# Antibody substitutions against a TrmB family regulator

A lone phenylalanine, the only one in the target sequence, sat on a helix in a binding site dotted with glutamates. The target was a TrmB family transcriptional regulator from Morganellaceae, possibly a single domain of it, and the binder was an antibody Fv. All structures and binding outcomes here were predicted by a model, not measured.

Target sequence: MLKHNSMTEEAKLVLNAVTGEPATVGEVSQFTELTNSCCQLILTQLSMAGLIKENVKEKTYQNI

Starting design: VH: QVQLVQSGAEVKKPGSSVKVSCKASGGTDNDFYSSWVRQAPGQGLEYLGWISTYYGFTKYNEKFKGRVTITADKSTSTAYMELSSLRSEDTAVYYCARDDGGSPRGFNLAYWGQGTMVTVSS VL: DVVMTQSPLSLPVTLGQPASISCRSSQSLLTSSSDKSFYWFQQRPGQSPRRLIYKMSSRDSGVPDRFSGSGSGTDFTLKISRVEAEDVGVYYCMQSLKMRATFGQGTKLEIK

Computed backbone of the complex, before any changes:
Amino acid sequence: MLKHNSMTEEAKLVLNAVTGEPATVGEVSQFTELTNSCCQLILTQLSMAGLIKENVKEKTYQNI
Amino acid sequence: QVQLVQSGAEVKKPGSSVKVSCKASGGTDNDFYSSWVRQAPGQGLEYLGWISTYYGFTKYNEKFKGRVTITADKSTSTAYMELSSLRSEDTAVYYCARDDGGSPRGFNLAYWGQGTMVTVSS
Amino acid sequence: DVVMTQSPLSLPVTLGQPASISCRSSQSLLTSSSDKSFYWFQQRPGQSPRRLIYKMSSRDSGVPDRFSGSGSGTDFTLKISRVEAEDVGVYYCMQSLKMRATFGQGTKLEIK
């Protein structure tokens, strides 16, 4: 069970966008309707916090 | 199998608000995704928005931004949709729908409620 | 916004004959998930909508195999190989590529 209540709304949307299947920053941006740069910043922050995993080869992110 | 039961029909005056409930029976999970869709008489389906209890967010159709509020109570497996500043064109059947669990990004609308008729008349 | 355009909007069909409904999206999908974002719904007279097809071509439980979905990119098709009386209703395509799902206008299927 994840504790998401303290996250920004944008971060919650990005986290949802990578749930279940991996997604590129472009796919996250398309789904959330946030800019690529906004999504990339959030994906990096979530990855650094250990909440999602990055696949460097595929350039994807995933919440497992 | 999940059955969604919605609250009963409502007759409202312009400018007022309506709150429709949607309770799942037979479901076992406290977290859920719930969507709301409406259908004006003789018209097609129109998406209003959705809520995720997994991640604690809502997302609304921009057409209804500021007038629609979607909430949920996980302990009763119930979602709510409130539409404010009602106008005659808001007369429609309002449906809730639910994801069947674990769907990527949350939009599979597997289960539907019976609908709630909301009539807005002066 | 992704606009879903259905054709035809009215579809009279003779019992036992095939029917075909087209749906076109206004946005070309450049991601690997486009086929996962397309759905077909059936709404029989006086009833709530019912999901028929998910992931573009997968039938829901209890949906007869005379229903099939196909397509790619921006063009999707629902086919009914042999129309039966119970198939009367309005059919909607939907896509959920963005967090705001959109429906087509609906296709009313009627028996001639």

Numbering runs sequentially along each chain. Binder residues are marked heavy-chain or light-chain, and unmarked residues belong to the target. Each round began from the parent, the best design up to that point.

## Round 1

Heavy-chain R105T with light-chain K98M — predicted call: worse. In the parent, the CDR-H3 arginine hydrogen-bonded to the A17 backbone and lay against A17 and F31, while the CDR-L3 lysine rested on E33. Removing positive charges beside an acidic surface may have hurt, but the variant could not be placed reliably, so its contacts were unknown. The starting design remained the parent.

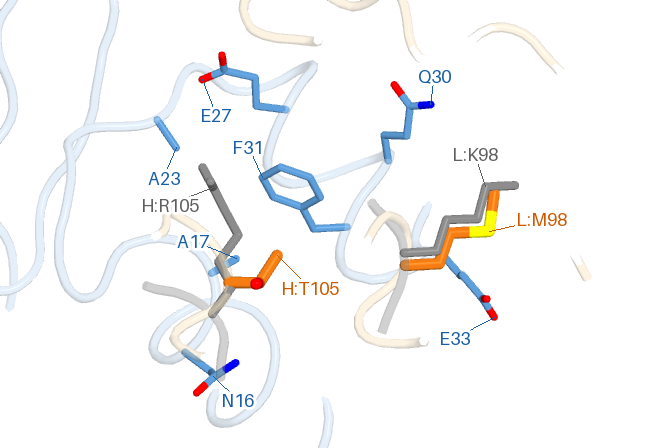
Heavy-chain R105T and light-chain K98M near A17, F31 and E33, with old side chains gray, new ones orange and target residues blue. Throughout, dashed lines are the polar contacts of just the one model drawn; the text follows the consensus of the predictions, so the two can differ.

## Round 2

The variant with heavy-chain R105Y and light-chain K98H seemed, in the model, to bind far less strongly than the parent. Rings replaced the flexible, charged side chains that had reached A17, F31 and E33. No trustworthy complex emerged to explain the loss, and neither substitution was kept.

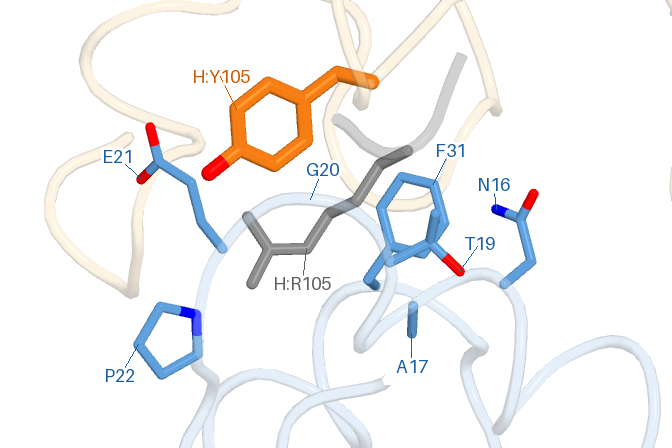
Heavy-chain R105Y, overlaid on the parent's pose, near A17, E21, P22 and F31.

## Round 3

Here light-chain K98R and M99A were examined, and predicted binding was greatly enhanced. The new CDR-L3 arginine kept the lysine's contact with E33, leaned on Q30 and hydrogen-bonded to its backbone. The alanine gave up the methionine's contacts with L13 and T32 but still met F31, both by packing and through a backbone-to-backbone hydrogen bond.

Heavy-chain Y33 and W50 gained packing against N16, while light-chain R100 lost its salt bridge to E33. A small residue beside a versatile hydrogen-bond donor may have seated the loop better, although their contributions were not separated. This variant became the parent.

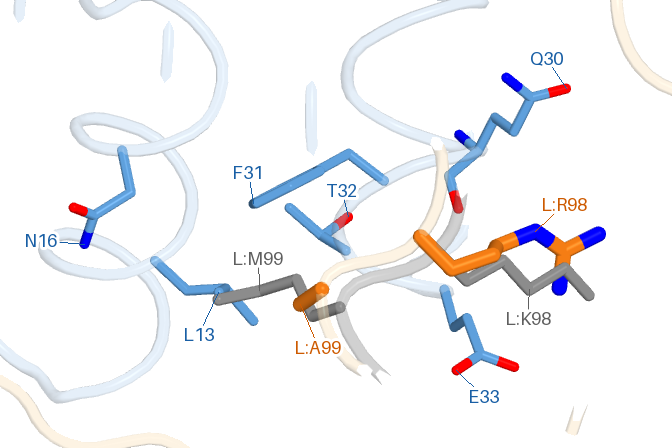
Light-chain K98R and M99A with L13, Q30, F31, T32 and E33.

## Round 4

As for heavy-chain Y55W with light-chain K36N, the binder ended up with far worse predicted binding. The CDR-H2 tyrosine had nestled against H4, K12, L15 and N16 and hydrogen-bonded to T19 and N63, whereas the CDR-L1 lysine had only grazed E21. Tryptophan is bulkier and lacks the hydroxyl, a plausible cause, but the variant's position was too uncertain to tell. The parent stood.

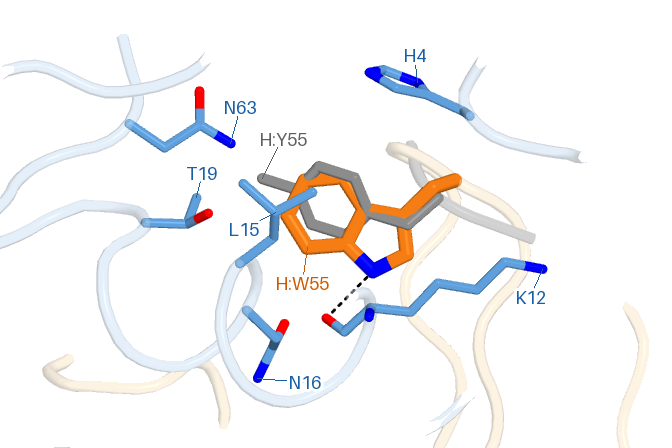
Heavy-chain Y55W among H4, K12, L15, N16, T19 and N63.

## Round 5

What happened to modelled binding with light-chain K36T and A99Q was that it fell sharply. The threonine lost the lysine's marginal contact with E21. The glutamine reached L13 and still touched F31, but a hydrogen bond to the T32 backbone replaced the alanine's backbone pairing with F31. Heavy-chain Y55 also lost its bond to T19, suggesting a wider shift at the interface. Both substitutions were dropped.

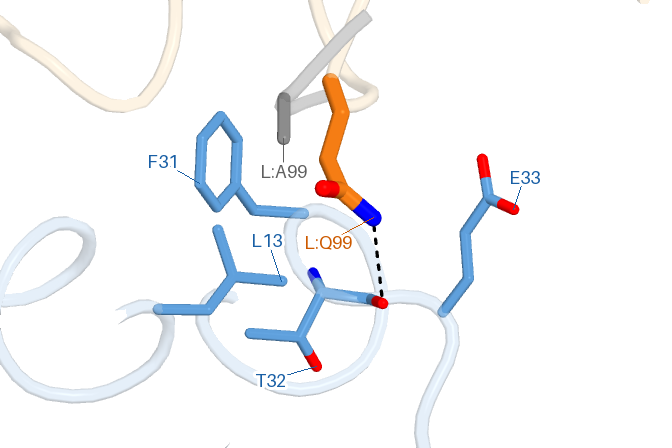
Light-chain A99Q beside L13, F31, T32 and E33.

## Round 6

Note on heavy-chain G106N and F107M: predicted binding went up. In CDR-H3, a glycine with no lasting contact became an asparagine that hydrogen-bonded to E21. The neighbouring phenylalanine had lain against F31, while its replacement only brushed E21, and heavy-chain Y55 lost its bond to N63. An amide donor suits a carboxylate, which may have outweighed those losses. The pair was carried forward.

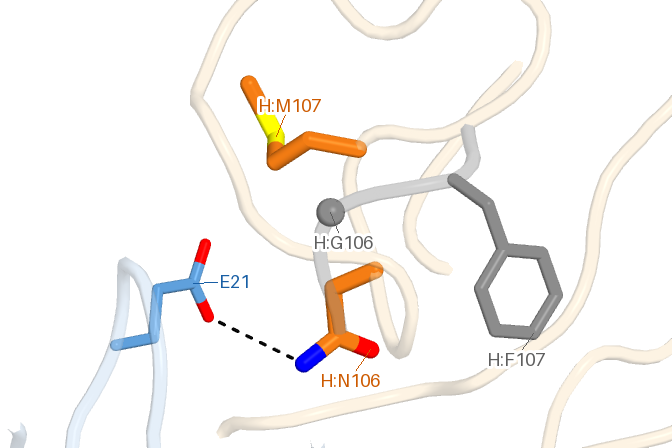
Heavy-chain G106N and F107M near E21, with the old binder overlaid on the new pose.

## Round 7

Heavy-chain F57Y with heavy-chain R105W — predicted call: worse. The CDR-H2 tyrosine covered E9, K12 and L13 just as phenylalanine had. The arginine had bonded to the backbones of A17, E21 and P22; tryptophan kept only the A17 bond and lay against E27 instead of A17 and F31. Heavy-chain N106 also let go of E21. The thinner polar network seemed the likelier cause, and the parent was retained.

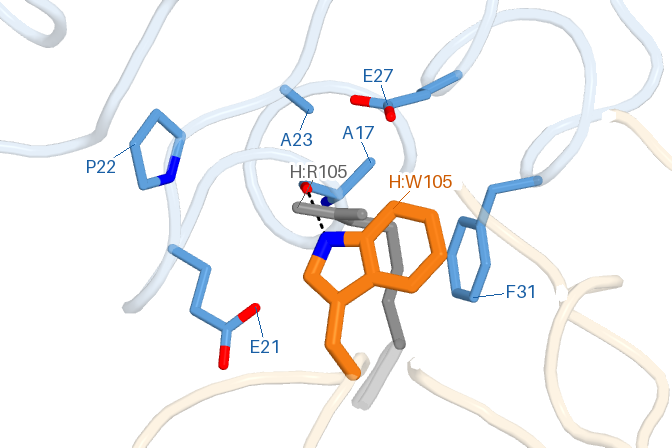
Heavy-chain R105W with A17, E21, P22, E27 and F31.

## Round 8

The variant with heavy-chain R105K and light-chain T31E appeared, by prediction, to bind much less strongly than the parent. Lysine preserved the charge but lost the arginine's backbone bonds and merely skimmed T19, suggesting that charge alone could not replace the branched guanidinium group. The CDR-L1 glutamate lost the threonine's faint contact with Q30 and may also have been repelled by the acidic site. Neither was adopted.

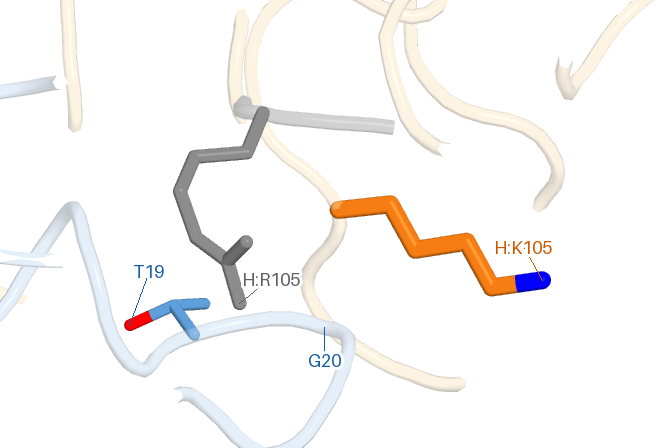
Heavy-chain R105K near T19 and G20, with the old binder overlaid on the new pose.

## Round 9

Here heavy-chain G56R and light-chain A99I were examined, and computed binding was greatly diminished. The CDR-H2 glycine had grazed K12, and the arginine found no stable partner. The isoleucine preserved the alanine's F31 contacts and added L13, but light-chain L97 and R98 lost packing against Q30 and E33, respectively. As with glutamine earlier, extra bulk here may have unsettled the fit. The parent stayed.

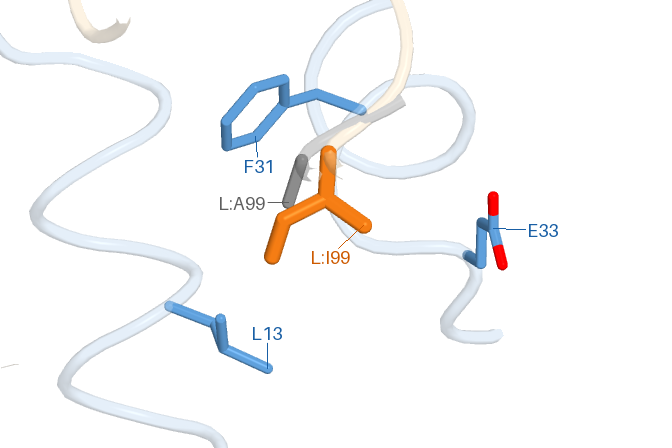
Light-chain A99I beside L13, F31 and E33.

## Round 10

As for light-chain S96I and R98T, the binder ended up binding far worse in the model. The isoleucine, like the serine, hardly reached F31. The threonine still touched E33 but lost the arginine's salt bridge to it and its hold on Q30. A short, neutral side chain probably could not span these partners, and new CDR-L1 contacts with Q30 apparently did not compensate. The pair was discarded.

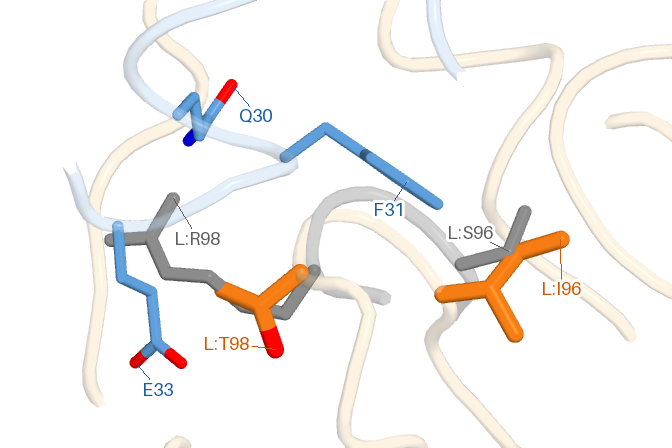
Light-chain S96I and R98T with Q30, F31 and E33.

## Round 11

What happened to predicted binding with heavy-chain P104L and light-chain S32N was that it went down. The CDR-H3 proline had rested against N16 and F31, whereas leucine met only F31. In CDR-L1, the serine had brushed E27, and the asparagine made similarly faint contact with T24 and E27. Losing proline's rigidity may have loosened the heavy-chain loop. The parent was unchanged.

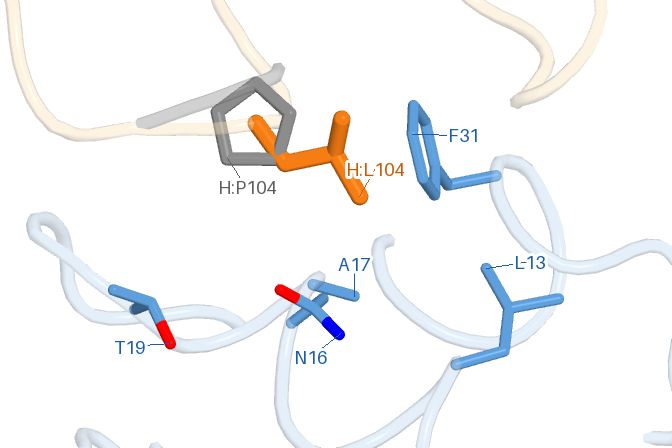
Heavy-chain P104L near L13, N16, A17 and F31.

## Round 12

Note on heavy-chain G56W and light-chain D35N: modelled binding went up. Despite its size, the tryptophan only grazed K12, as the glycine had. The CDR-L1 aspartate had sat close to the negatively charged E27, while the neutral asparagine made no persistent contact. Relief of that repulsion was a reasonable explanation, though neither substitution was tested alone.

Heavy-chain S103 and R105 gained packing against E21 and A23, respectively, while heavy-chain Y55 and P104 shed some of theirs. This variant became the parent.

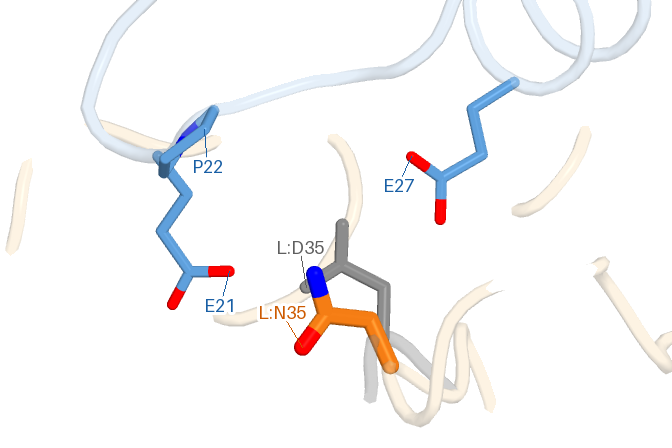
Light-chain D35N near E21, P22 and E27.

## Round 13

Heavy-chain P104G with light-chain S32D — predicted call: far worse. Glycine traded the proline's packing against F31 for backbone hydrogen bonds to N16 and T19. The serine had scarcely met T24, whereas the aspartate residue bonded to both T24 and E27. These added bonds did not explain the decline; a floppier loop, lost F31 packing or a negative charge beside E27 might have. Neither substitution was kept.

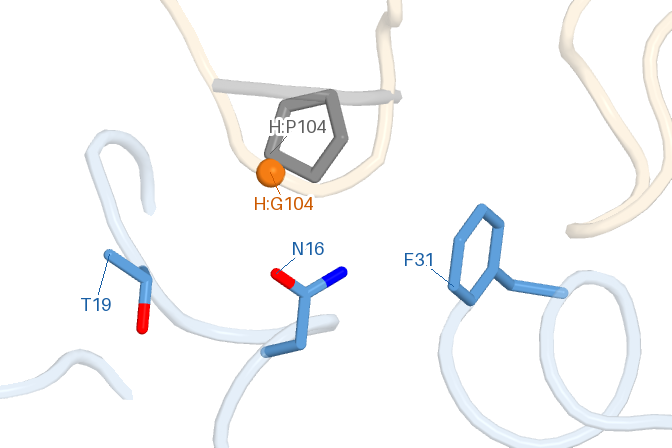
Heavy-chain P104G with N16, T19 and F31.

## Round 14

The variant with heavy-chain P104G and N108D seemed to bind far less strongly than the parent in the prediction. Glycine again left F31 and paired with the T19 backbone. Heavy-chain position 108, also in CDR-H3, had no consistent target contact before or after, so any effect there was presumably indirect, through charge or loop shape. The parent stood.

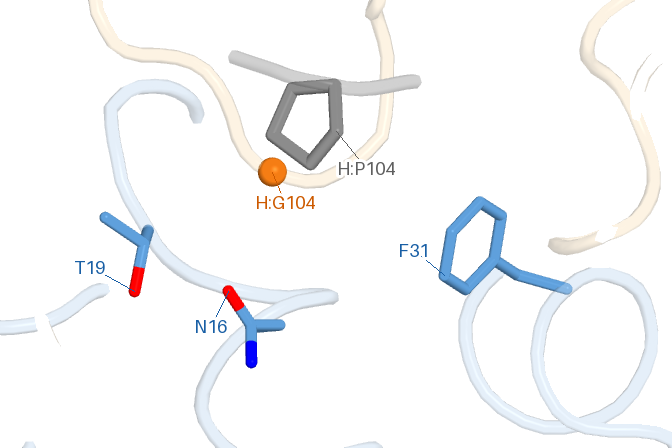
Heavy-chain P104G beside N16, T19 and F31.

## Round 15

Here heavy-chain R105T and light-chain N35S were examined, and expected binding was sharply diminished. Threonine still touched F31 but lost the arginine's bonds to the A17 and P22 backbones and its packing against A17 and A23. Light-chain position 35 had no settled contact in either form, making the missing arginine the likelier cause. Both substitutions were dropped.

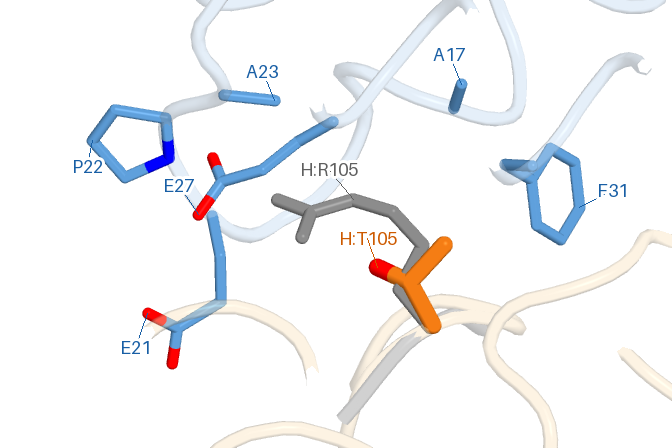
Heavy-chain R105T among A17, P22, A23 and F31.

## Round 16

As for heavy-chain F57L and P104G, the binder ended up with worse predicted binding. Leucine kept the phenylalanine's contacts with K12 and L13 but exchanged E9 for N16. Glycine once more gave up F31 for backbone bonds to N16 and T19, and heavy-chain S52 lost its bond to N16. The repeated declines suggested that the proline mattered, although it was never replaced alone. The parent was retained.

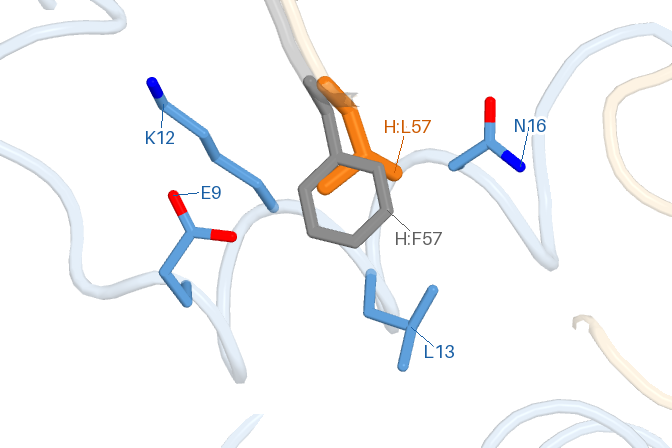
Heavy-chain F57L with E9, K12, L13 and N16.

## The final design

The best design came from round 12 and was predicted to bind far better than the start. It carried heavy-chain G56W, G106N and F107M, and light-chain D35N, K98R and M99A. Its interface was modelled with confidence.

Final design: VH: QVQLVQSGAEVKKPGSSVKVSCKASGGTDNDFYSSWVRQAPGQGLEYLGWISTYYWFTKYNEKFKGRVTITADKSTSTAYMELSSLRSEDTAVYYCARDDGGSPRNMNLAYWGQGTMVTVSS VL: DVVMTQSPLSLPVTLGQPASISCRSSQSLLTSSSNKSFYWFQQRPGQSPRRLIYKMSSRDSGVPDRFSGSGSGTDFTLKISRVEAEDVGVYYCMQSLRARATFGQGTKLEIK

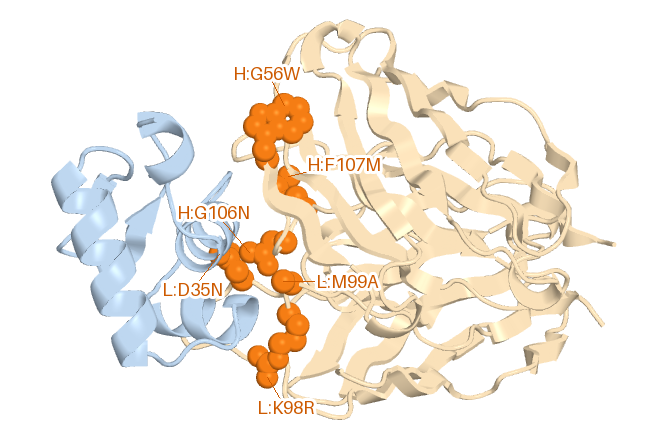
The whole final complex, with the target pale blue, the binder pale orange and side chains that differ from the start as orange spheres.

## What the target wanted from a binder

Substitutions came in pairs, so preferences at single positions were inferred. Around F31, the predictions favored a small side chain and backbone pairing at light-chain A99, a long cation reaching Q30 and E33 at light-chain R98, and a rigid ring at heavy-chain P104. They also favored arginine at heavy-chain position 105, where it bonded to the A17 and P22 backbones.

Aromatic side chains covered the stretch from E9 to T19: heavy-chain Y33, W50 and Y55 surrounded N16, and heavy-chain F57 lay across E9, K12 and L13. The glutamates were met by hydrogen-bond donors or positive charge, with heavy-chain N106 and light-chain K55 at E21, and light-chain T31 and S33 at E27.

The predictions argued against acidic CDR-L1 residues near E27, bulk at light-chain position 99, and replacing heavy-chain P104 or R105, even when the replacement kept the charge or added hydrogen bonds.